Mutating a nanobody against a LysR family regulator

The binder covers a mostly helical surface of a LysR family transcriptional regulator from Thermofilum pendens, where leucines and threonines lie among charged glutamates and arginines. The binder is a nanobody of 116 residues. All structures and effects on binding described here come from computation, and none has been measured.

The target sequence, which may be one domain of the protein: MSSGSGGGIPHAVKVKFKVWLEGENGALLGEGGVELLRAIQETGSLKEAAKRLNYSYSFAWRYLRKLENRLGFRLVRTLRGGKVGGAAELTDEALRLLEIYTLAEETVRRVVERINLAVAENSL

The starting nanobody: QVQLQESGGGLVQAGGSLRLSCVASGRLSSYDIMVWFRQAPGKERKFVAAIGQHLILYAESVKGRFTISRDNAKNTVHLQMNSLKPEDTAVYYCHSENIITRPGYWGKGTQVTVSS

In silico complex, binder last:
Amino acid sequence: MSSGSGGGIPHAVKVKFKVWLEGENGALLGEGGVELLRAIQETGSLKEAAKRLNYSYSFAWRYLRKLENRLGFRLVRTLRGGKVGGAAELTDEALRLLEIYTLAEETVRRVVERINLAVAENSL
Amino acid sequence: QVQLQESGGGLVQAGGSLRLSCVASGRLSSYDIMVWFRQAPGKERKFVAAIGQHLILYAESVKGRFTISRDNAKNTVHLQMNSLKPEDTAVYYCHSENIITRPGYWGKGTQVTVSS
Repeated sequence: MSSGSGGGIPHAVKVKFKVWLEGENGALLGEGGVELLRAIQETGSLKEAAKRLNYSYSFAWRYLRKLENRLGFRLVRTLRGGKVGGAAELTDEALRLLEIYTLAEETVRRVVERINLAVAENSL
Repeated sequence: QVQLQESGGGLVQAGGSLRLSCVASGRLSSYDIMVWFRQAPGKERKFVAAIGQHLILYAESVKGRFTISRDNAKNTVHLQMNSLKPEDTAVYYCHSENIITRPGYWGKGTQVTVSS
């Protein structure tokens, strides 16, 4: 049973969506990983990116390593010989994944927005 | 911060060609993807083609007939449309999105009409 309308709010239905990239062995990159990659590029630092997203540095590092291991290539490289807290940037592979994700998300959003307009127009 | 303006639309006979242009008023970076969408009357906007630094994609319905290209020095994206069909009739919209910072921006559209 739906819990959202116990009191009968017939106009409150809205379609939501999520996008993730998958490989042969399941999910590879979703919203959380995309947000981390974007934050790394914006700040130039995994530590600052983690802080911005309310992650511990160690969690963000392990999460990134897991992504890279599943993908089979690096998403981030350090610019100063791997020094802790040094500058970081996205690899070309990471940028290509962000291009794919961003296009997919925008395309799906447009379809979902069209559906939500139709739902609103026909709400009871 | 980016304003997009499409041009190059018009009326053309089936089998003909048109070249659309989309000029950005702000600076586009290598992180911007540029996308063409089209919208027939009463229909949703549908993906046509996209170009990024690492990506070029086409909708199946236009593959082999349309070519997207980008001139970063002029902040311009083109859509070369060959072998046009009446089904290609639509308003064509240019869209940009920065893959790092977002959000995206839309042009006002340019009408393409393909007569049989």

Residues are numbered sequentially along each chain, without an antibody numbering scheme. Initially, the nanobody's CDR2 loop lies against target D92, L95, R96 and E99, while CDR3 reaches target R38, Q41 and E42. CDR1 and the framework share target L103, and the framework extends to target R110 and R114. Every mutation is in the nanobody, and each variant is built on and compared with the reference, the best design so far.

1. Y31D, in CDR1, is predicted to be deleterious. The tyrosine hydrogen-bonds to target Q41 and packs against both Q41 and L95. Aspartate keeps a hydrogen bond but loses the packing, which suggests that the ring's coverage of this patch matters. The starting design remains the reference.

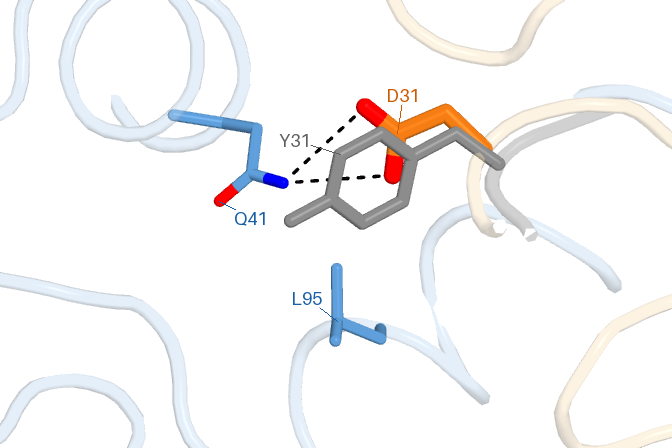
Y31D beside target Q41 and L95, with the old side chain gray, the new one orange and target residues blue. Dashes in these pictures mark polar contacts in a single prediction; a bond that most other predictions lack is treated as absent in the text.

2. H54F in CDR2 and H95S in CDR3 together rank better, and the variant becomes the reference. Like histidine, phenylalanine lies against target D92, L95, R96 and E99, although a backbone hydrogen bond to R96 disappears. Its nonpolar ring may better suit the leucine and the carbon stems of the charged residues. Serine gives up packing on target E106 and only grazes R110. This comparison cannot separate the two effects.

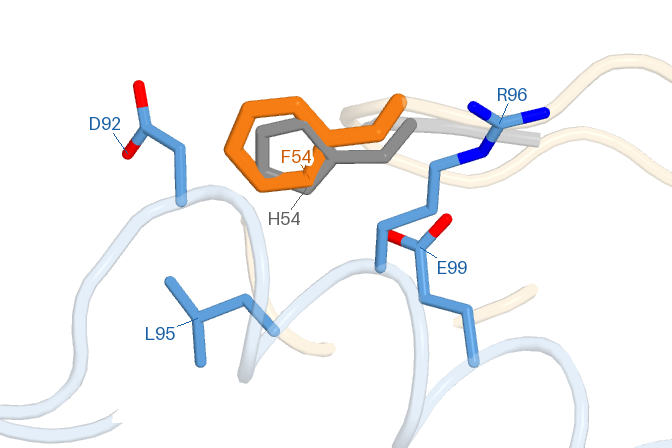
H54F with target D92, L95, R96 and E99.

3. The combination of F54Y and L57I in CDR2 with I100L and R102Q in CDR3 is inferior by the score and is dropped. Tyrosine adds a hydrogen bond to target D92, the new leucine adds packing on target R38, and position 57 stays at the fringe of target L103. Glutamine exchanges the arginine's salt bridge to target E105 and packing on R38 for a hydrogen bond to E106. That exchange may outweigh the gains, but no mutation is isolated.

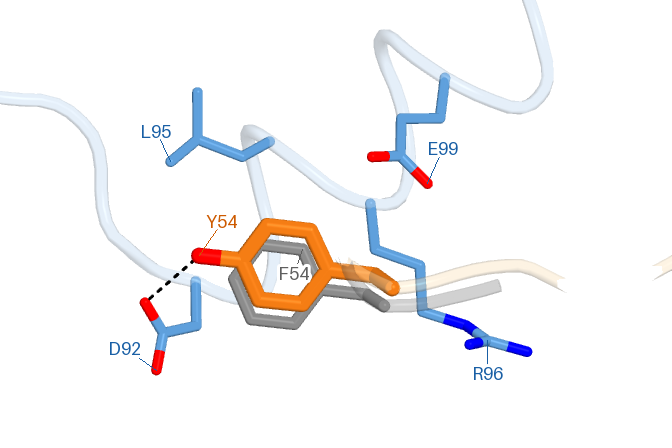
F54Y with target D92, L95, R96 and E99.

4. L55Y, in CDR2, is predicted to be severely damaging and is discarded. The leucine packs on target E99, to which it also makes a backbone hydrogen bond. With tyrosine, no reliable binding arrangement emerges, so there are no new contacts to examine. A broad, rigid ring may fit poorly here.

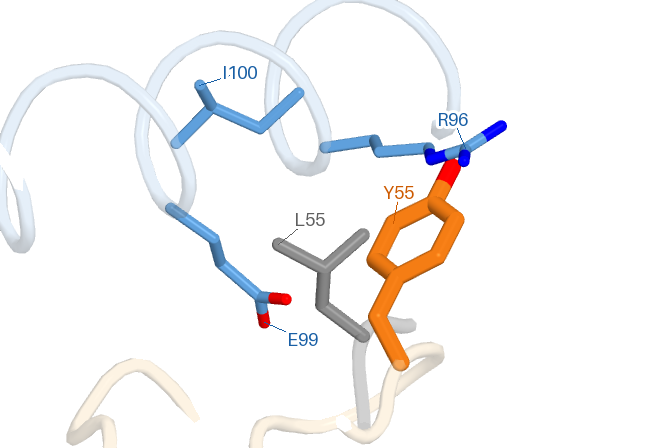
L55Y laid onto the earlier design's pose, with target R96, E99 and I100.

5. S95H is predicted to be beneficial and gives the new reference. The restored histidine packs on target E106, which serine does not reach. Nearby, nanobody F37 gains contact with E106 and nanobody I33 with target L103. This design differs from the start only by H54F, so the earlier gain can now be assigned to the phenylalanine.

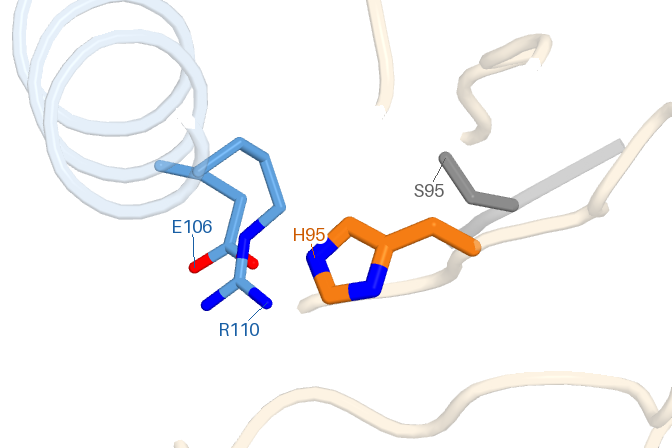
S95H with target E106 and R110.

6. Y31K, A50Q, I100E and R102P together rank far worse and are not kept. No dependable complex is modelled. In the reference, these positions pack on target Q41 and L95, on L103, on Q41 and E42, and on R38, respectively. Glutamate could be repelled by target E42, and proline removes the charge that pairs with target E105 while constraining CDR3, but any of the four could be responsible.

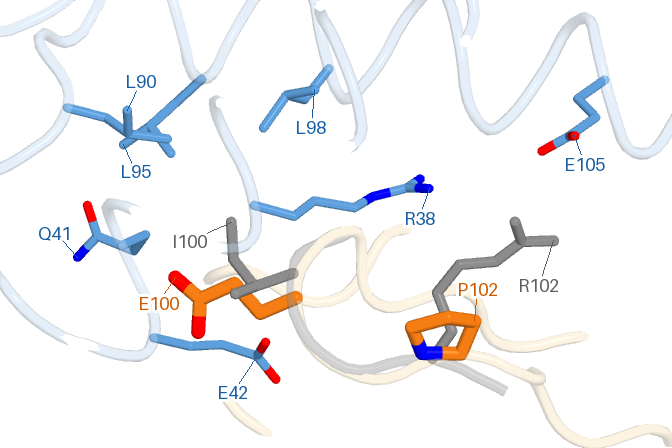
I100E and R102P laid onto the earlier design's pose, with target R38, Q41, E42, L90, L95, L98 and E105.

7. I33N in CDR1, paired with L55W, is expected to hurt greatly, and the reference stands. The isoleucine covers target E99, T102 and L103, a patch that polar asparagine may suit poorly. Tryptophan puts a still larger ring where tyrosine was unfavorable. The placement of this variant is too uncertain to distinguish these explanations.

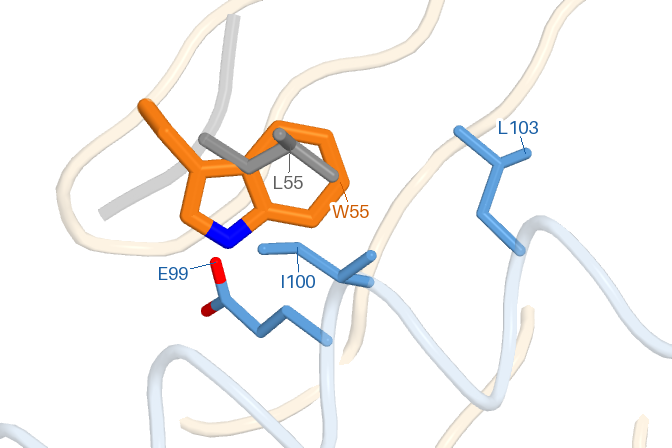
L55W laid onto the earlier design's pose, with target E99, I100 and L103.

8. R102Y is inferior by the score and is set aside. The arginine forms a salt bridge with target E105, despite lying near the like charges of target R38 and R109. Tyrosine hydrogen-bonds to R38 and E105 and packs on R38 and E106. These contacts look reasonable, so the cost may lie in losing positive charge near the glutamates, or in accompanying shifts such as nanobody V35 leaving target L103.

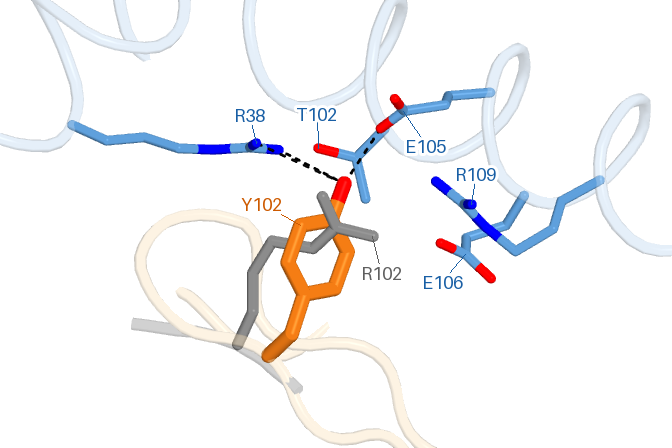
R102Y with target R38, T102, E105, E106 and R109.

9. L55H ranks far worse and is not adopted. The nanobody is modelled in a different orientation, with the histidine against target W61, R65 and R74 instead of E99. These contacts are best read as a sign that the original fit is disrupted, again by a ring at position 55.

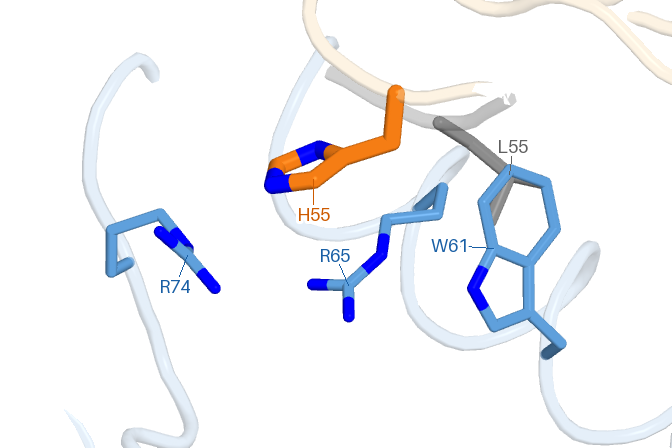
L55H with target W61, R65 and R74, the old binder laid onto the new pose.

10. G52K, in CDR2, is predicted to be strongly deleterious, leaving the reference unchanged. Glycine makes only glancing contact with target E99. Lysine might seem a natural partner for that glutamate, yet the variant has no credible docked structure. The loop may need glycine's small size or backbone freedom.

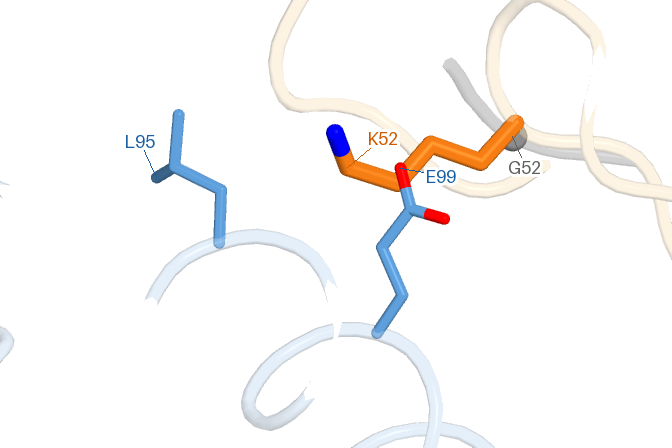
G52K laid onto the earlier design's pose, with target L95 and E99.

11. I33Y is expected to hurt substantially and is not retained. Tyrosine still packs on target T102 and L103 but no longer on E99. Elsewhere, nanobody V35 loses target L103, F37 loses target E106, and G42 loses its backbone hydrogen bond to target R114. Despite new salt bridges at other positions, the bulky ring seems to disturb how the two surfaces meet.

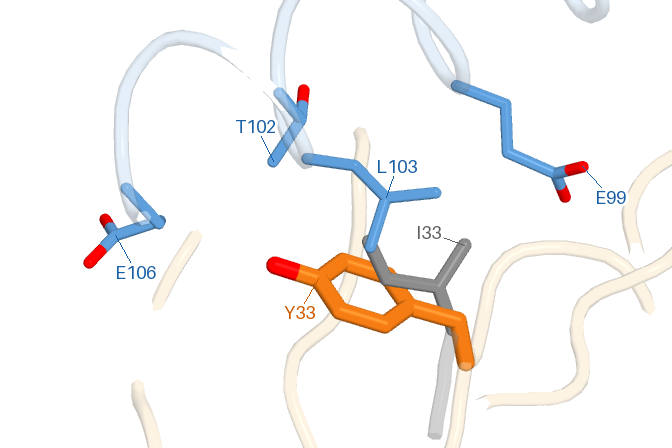
I33Y with target E99, T102, L103 and E106.

12. I33L, Q53K, E97A and G104T together are superior by the score, and all four enter the reference. Leucine keeps target T102 and L103 while releasing E99, and lysine preserves the CDR2 backbone hydrogen bond to E99. In CDR3, alanine replaces a glutamate uncomfortably close to target E106 and packs against that residue, which the new threonine just brushes. Nanobody H95 gains a hydrogen bond to E106 and L57 packs on target L103, although nanobody R102 loses its salt bridge. Relief of charge repulsion is a plausible cause, but the credit belongs to the group.

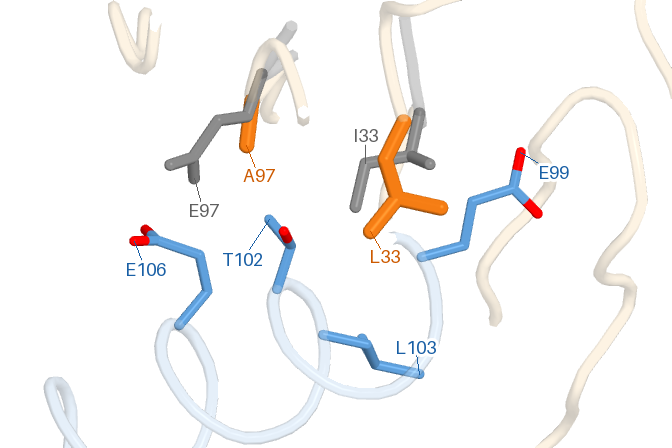
I33L and E97A with target E99, T102, L103 and E106.

13. F54L is predicted to be neutral, so phenylalanine stays. Leucine retains the packing on target D92, L95 and R96 and the backbone hydrogen bond to E99, giving up the packing on E99. A sizable nonpolar side chain apparently suffices here, even without a ring.

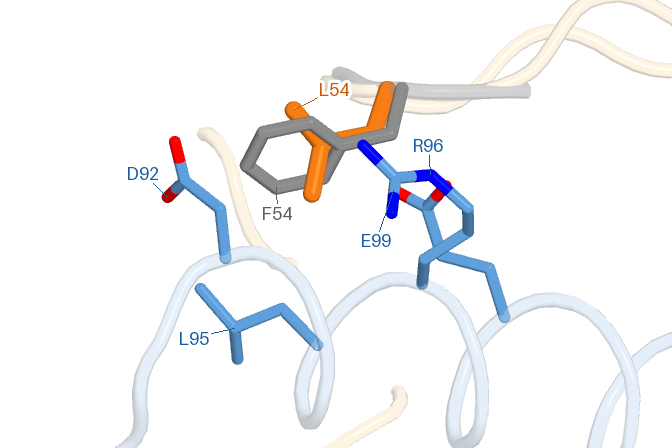
F54L with target D92, L95, R96 and E99.

14. S30N in CDR1, combined with R102K, is predicted to be tolerated, with no clear gain to carry forward. Asparagine, like serine, scarcely meets target E99. Lysine keeps the positive charge and the packing on target R38, and adds a salt bridge to target E35. The two basic residues appear roughly interchangeable in this setting.

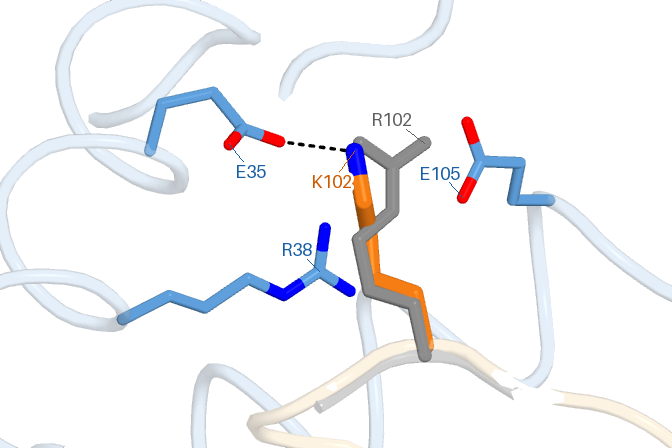
R102K with target E35, R38 and E105.

15. G52H, L55R, L57F and I99E together are far inferior by the score and are dropped. The complex cannot be modelled with confidence. Nanobody I99 normally packs on target L98, E99 and T102, so glutamate would bring charge into a partly nonpolar site beside another acid. The CDR2 mutations also add bulk near target E99 and L103, leaving several possible causes.

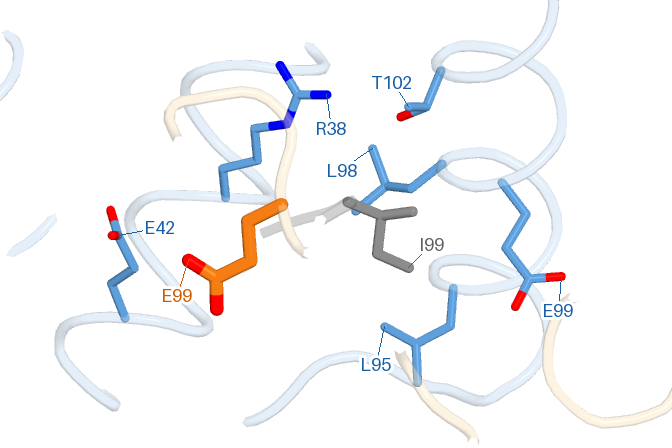
I99E laid onto the earlier design's pose, with target R38, E42, L95, L98, E99 and T102.

16. S30A, G52N, L55S and T104N are jointly predicted to be very damaging, and the reference holds. No convincing binding mode is found. Positions 30 and 104 are peripheral, so suspicion falls on replacing the glycine and on shortening L55, which in the reference packs on target E99 and I100. Neither is tested alone here.

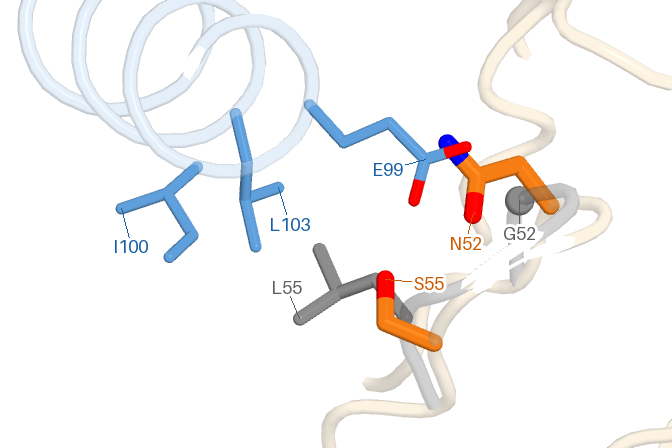
L55S and G52N laid onto the earlier design's pose, with target E99, I100 and L103.

17. V35Y in CDR1 with L57R in CDR2 ranks much worse and is discarded. Both original side chains pack on target L103, and the variant's position on the target is unresolved. Surrounding that leucine with a large ring and a charged group probably spoils a close nonpolar fit.

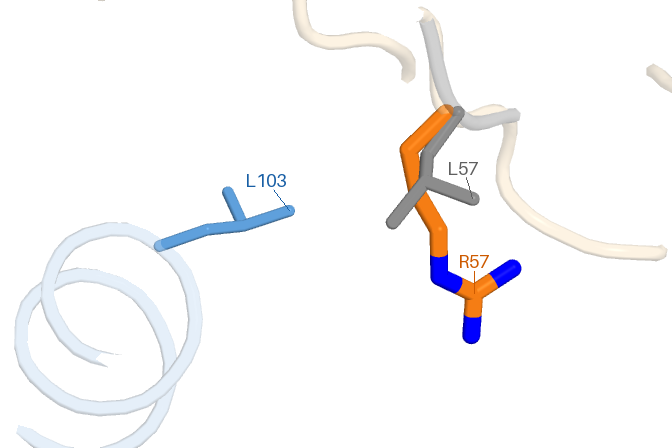
L57R laid onto the earlier design's pose, with target L103.

18. L33W, L55Y, I100V and R102Y together are expected to hurt considerably and are not kept. Tryptophan adds packing on target E99 and a hydrogen bond to its backbone, Y55 reaches target R96, and valine keeps target Q41 and E42. However, Y102 only skims target R38, and nanobody V35, F37 and G42 lose contacts with target L103, T107 and R114, respectively. The pattern resembles that of I33Y, suggesting that local gains from large rings come at the expense of the wider fit.

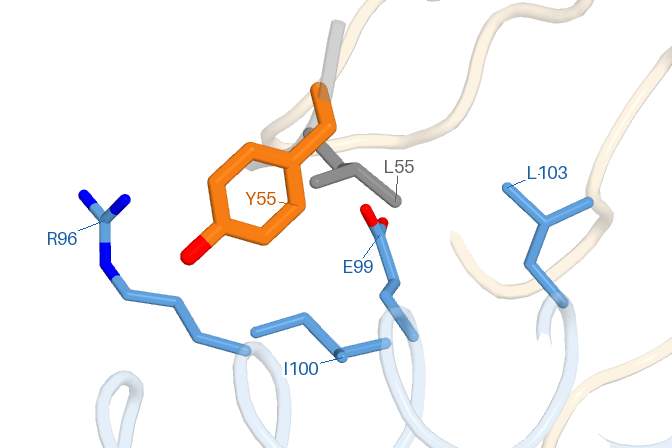
L55Y with target R96, E99, I100 and L103.

The best design overall is variant 12, which carries I33L, Q53K, H54F, E97A and G104T. It ranks far better than the start, and its interface is predicted with confidence.

Its sequence: QVQLQESGGGLVQAGGSLRLSCVASGRLSSYDLMVWFRQAPGKERKFVAAIGKFLILYAESVKGRFTISRDNAKNTVHLQMNSLKPEDTAVYYCHSANIITRPTYWGKGTQVTVSS

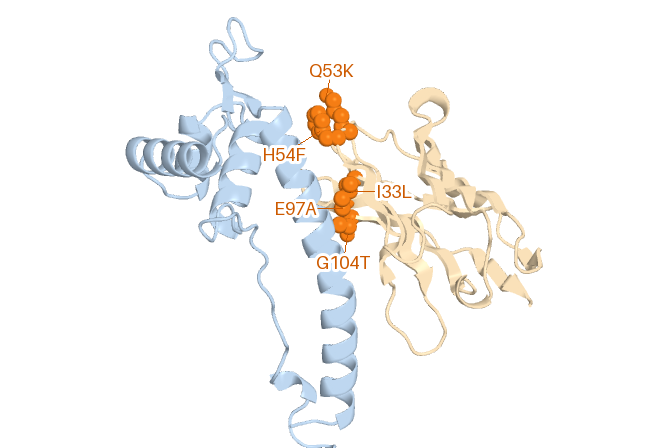
The final complex, with the target pale blue, the binder pale orange and the side chains that differ from the start as orange spheres.

The predictions favor a binder that surrounds target L103 with closely fitting nonpolar side chains, here L33, V35, F47, A50 and L57. Beside target E99, they favor a CDR2 that keeps its backbone hydrogen bonds, with glycine at 52, leucine at 55, and phenylalanine or leucine at 54 to cover target L95 and R96. Nanobody Y31 suits target Q41 and L95, while nanobody I99 and I100 supply packing against target L98, T102, Q41 and E42.

Opposite target E106, the preferred arrangement is histidine at 95 and, less certainly, a small uncharged residue at 97. Arginine or lysine suits position 102, and the framework completes the interface at target R110 and R114. The predictions argue against rings at 33 and 55, a long side chain at 52, aspartate at 31, and probably added bulk or charge around target L103. An extra hydrogen bond or salt bridge is not in itself a sign of stronger predicted binding.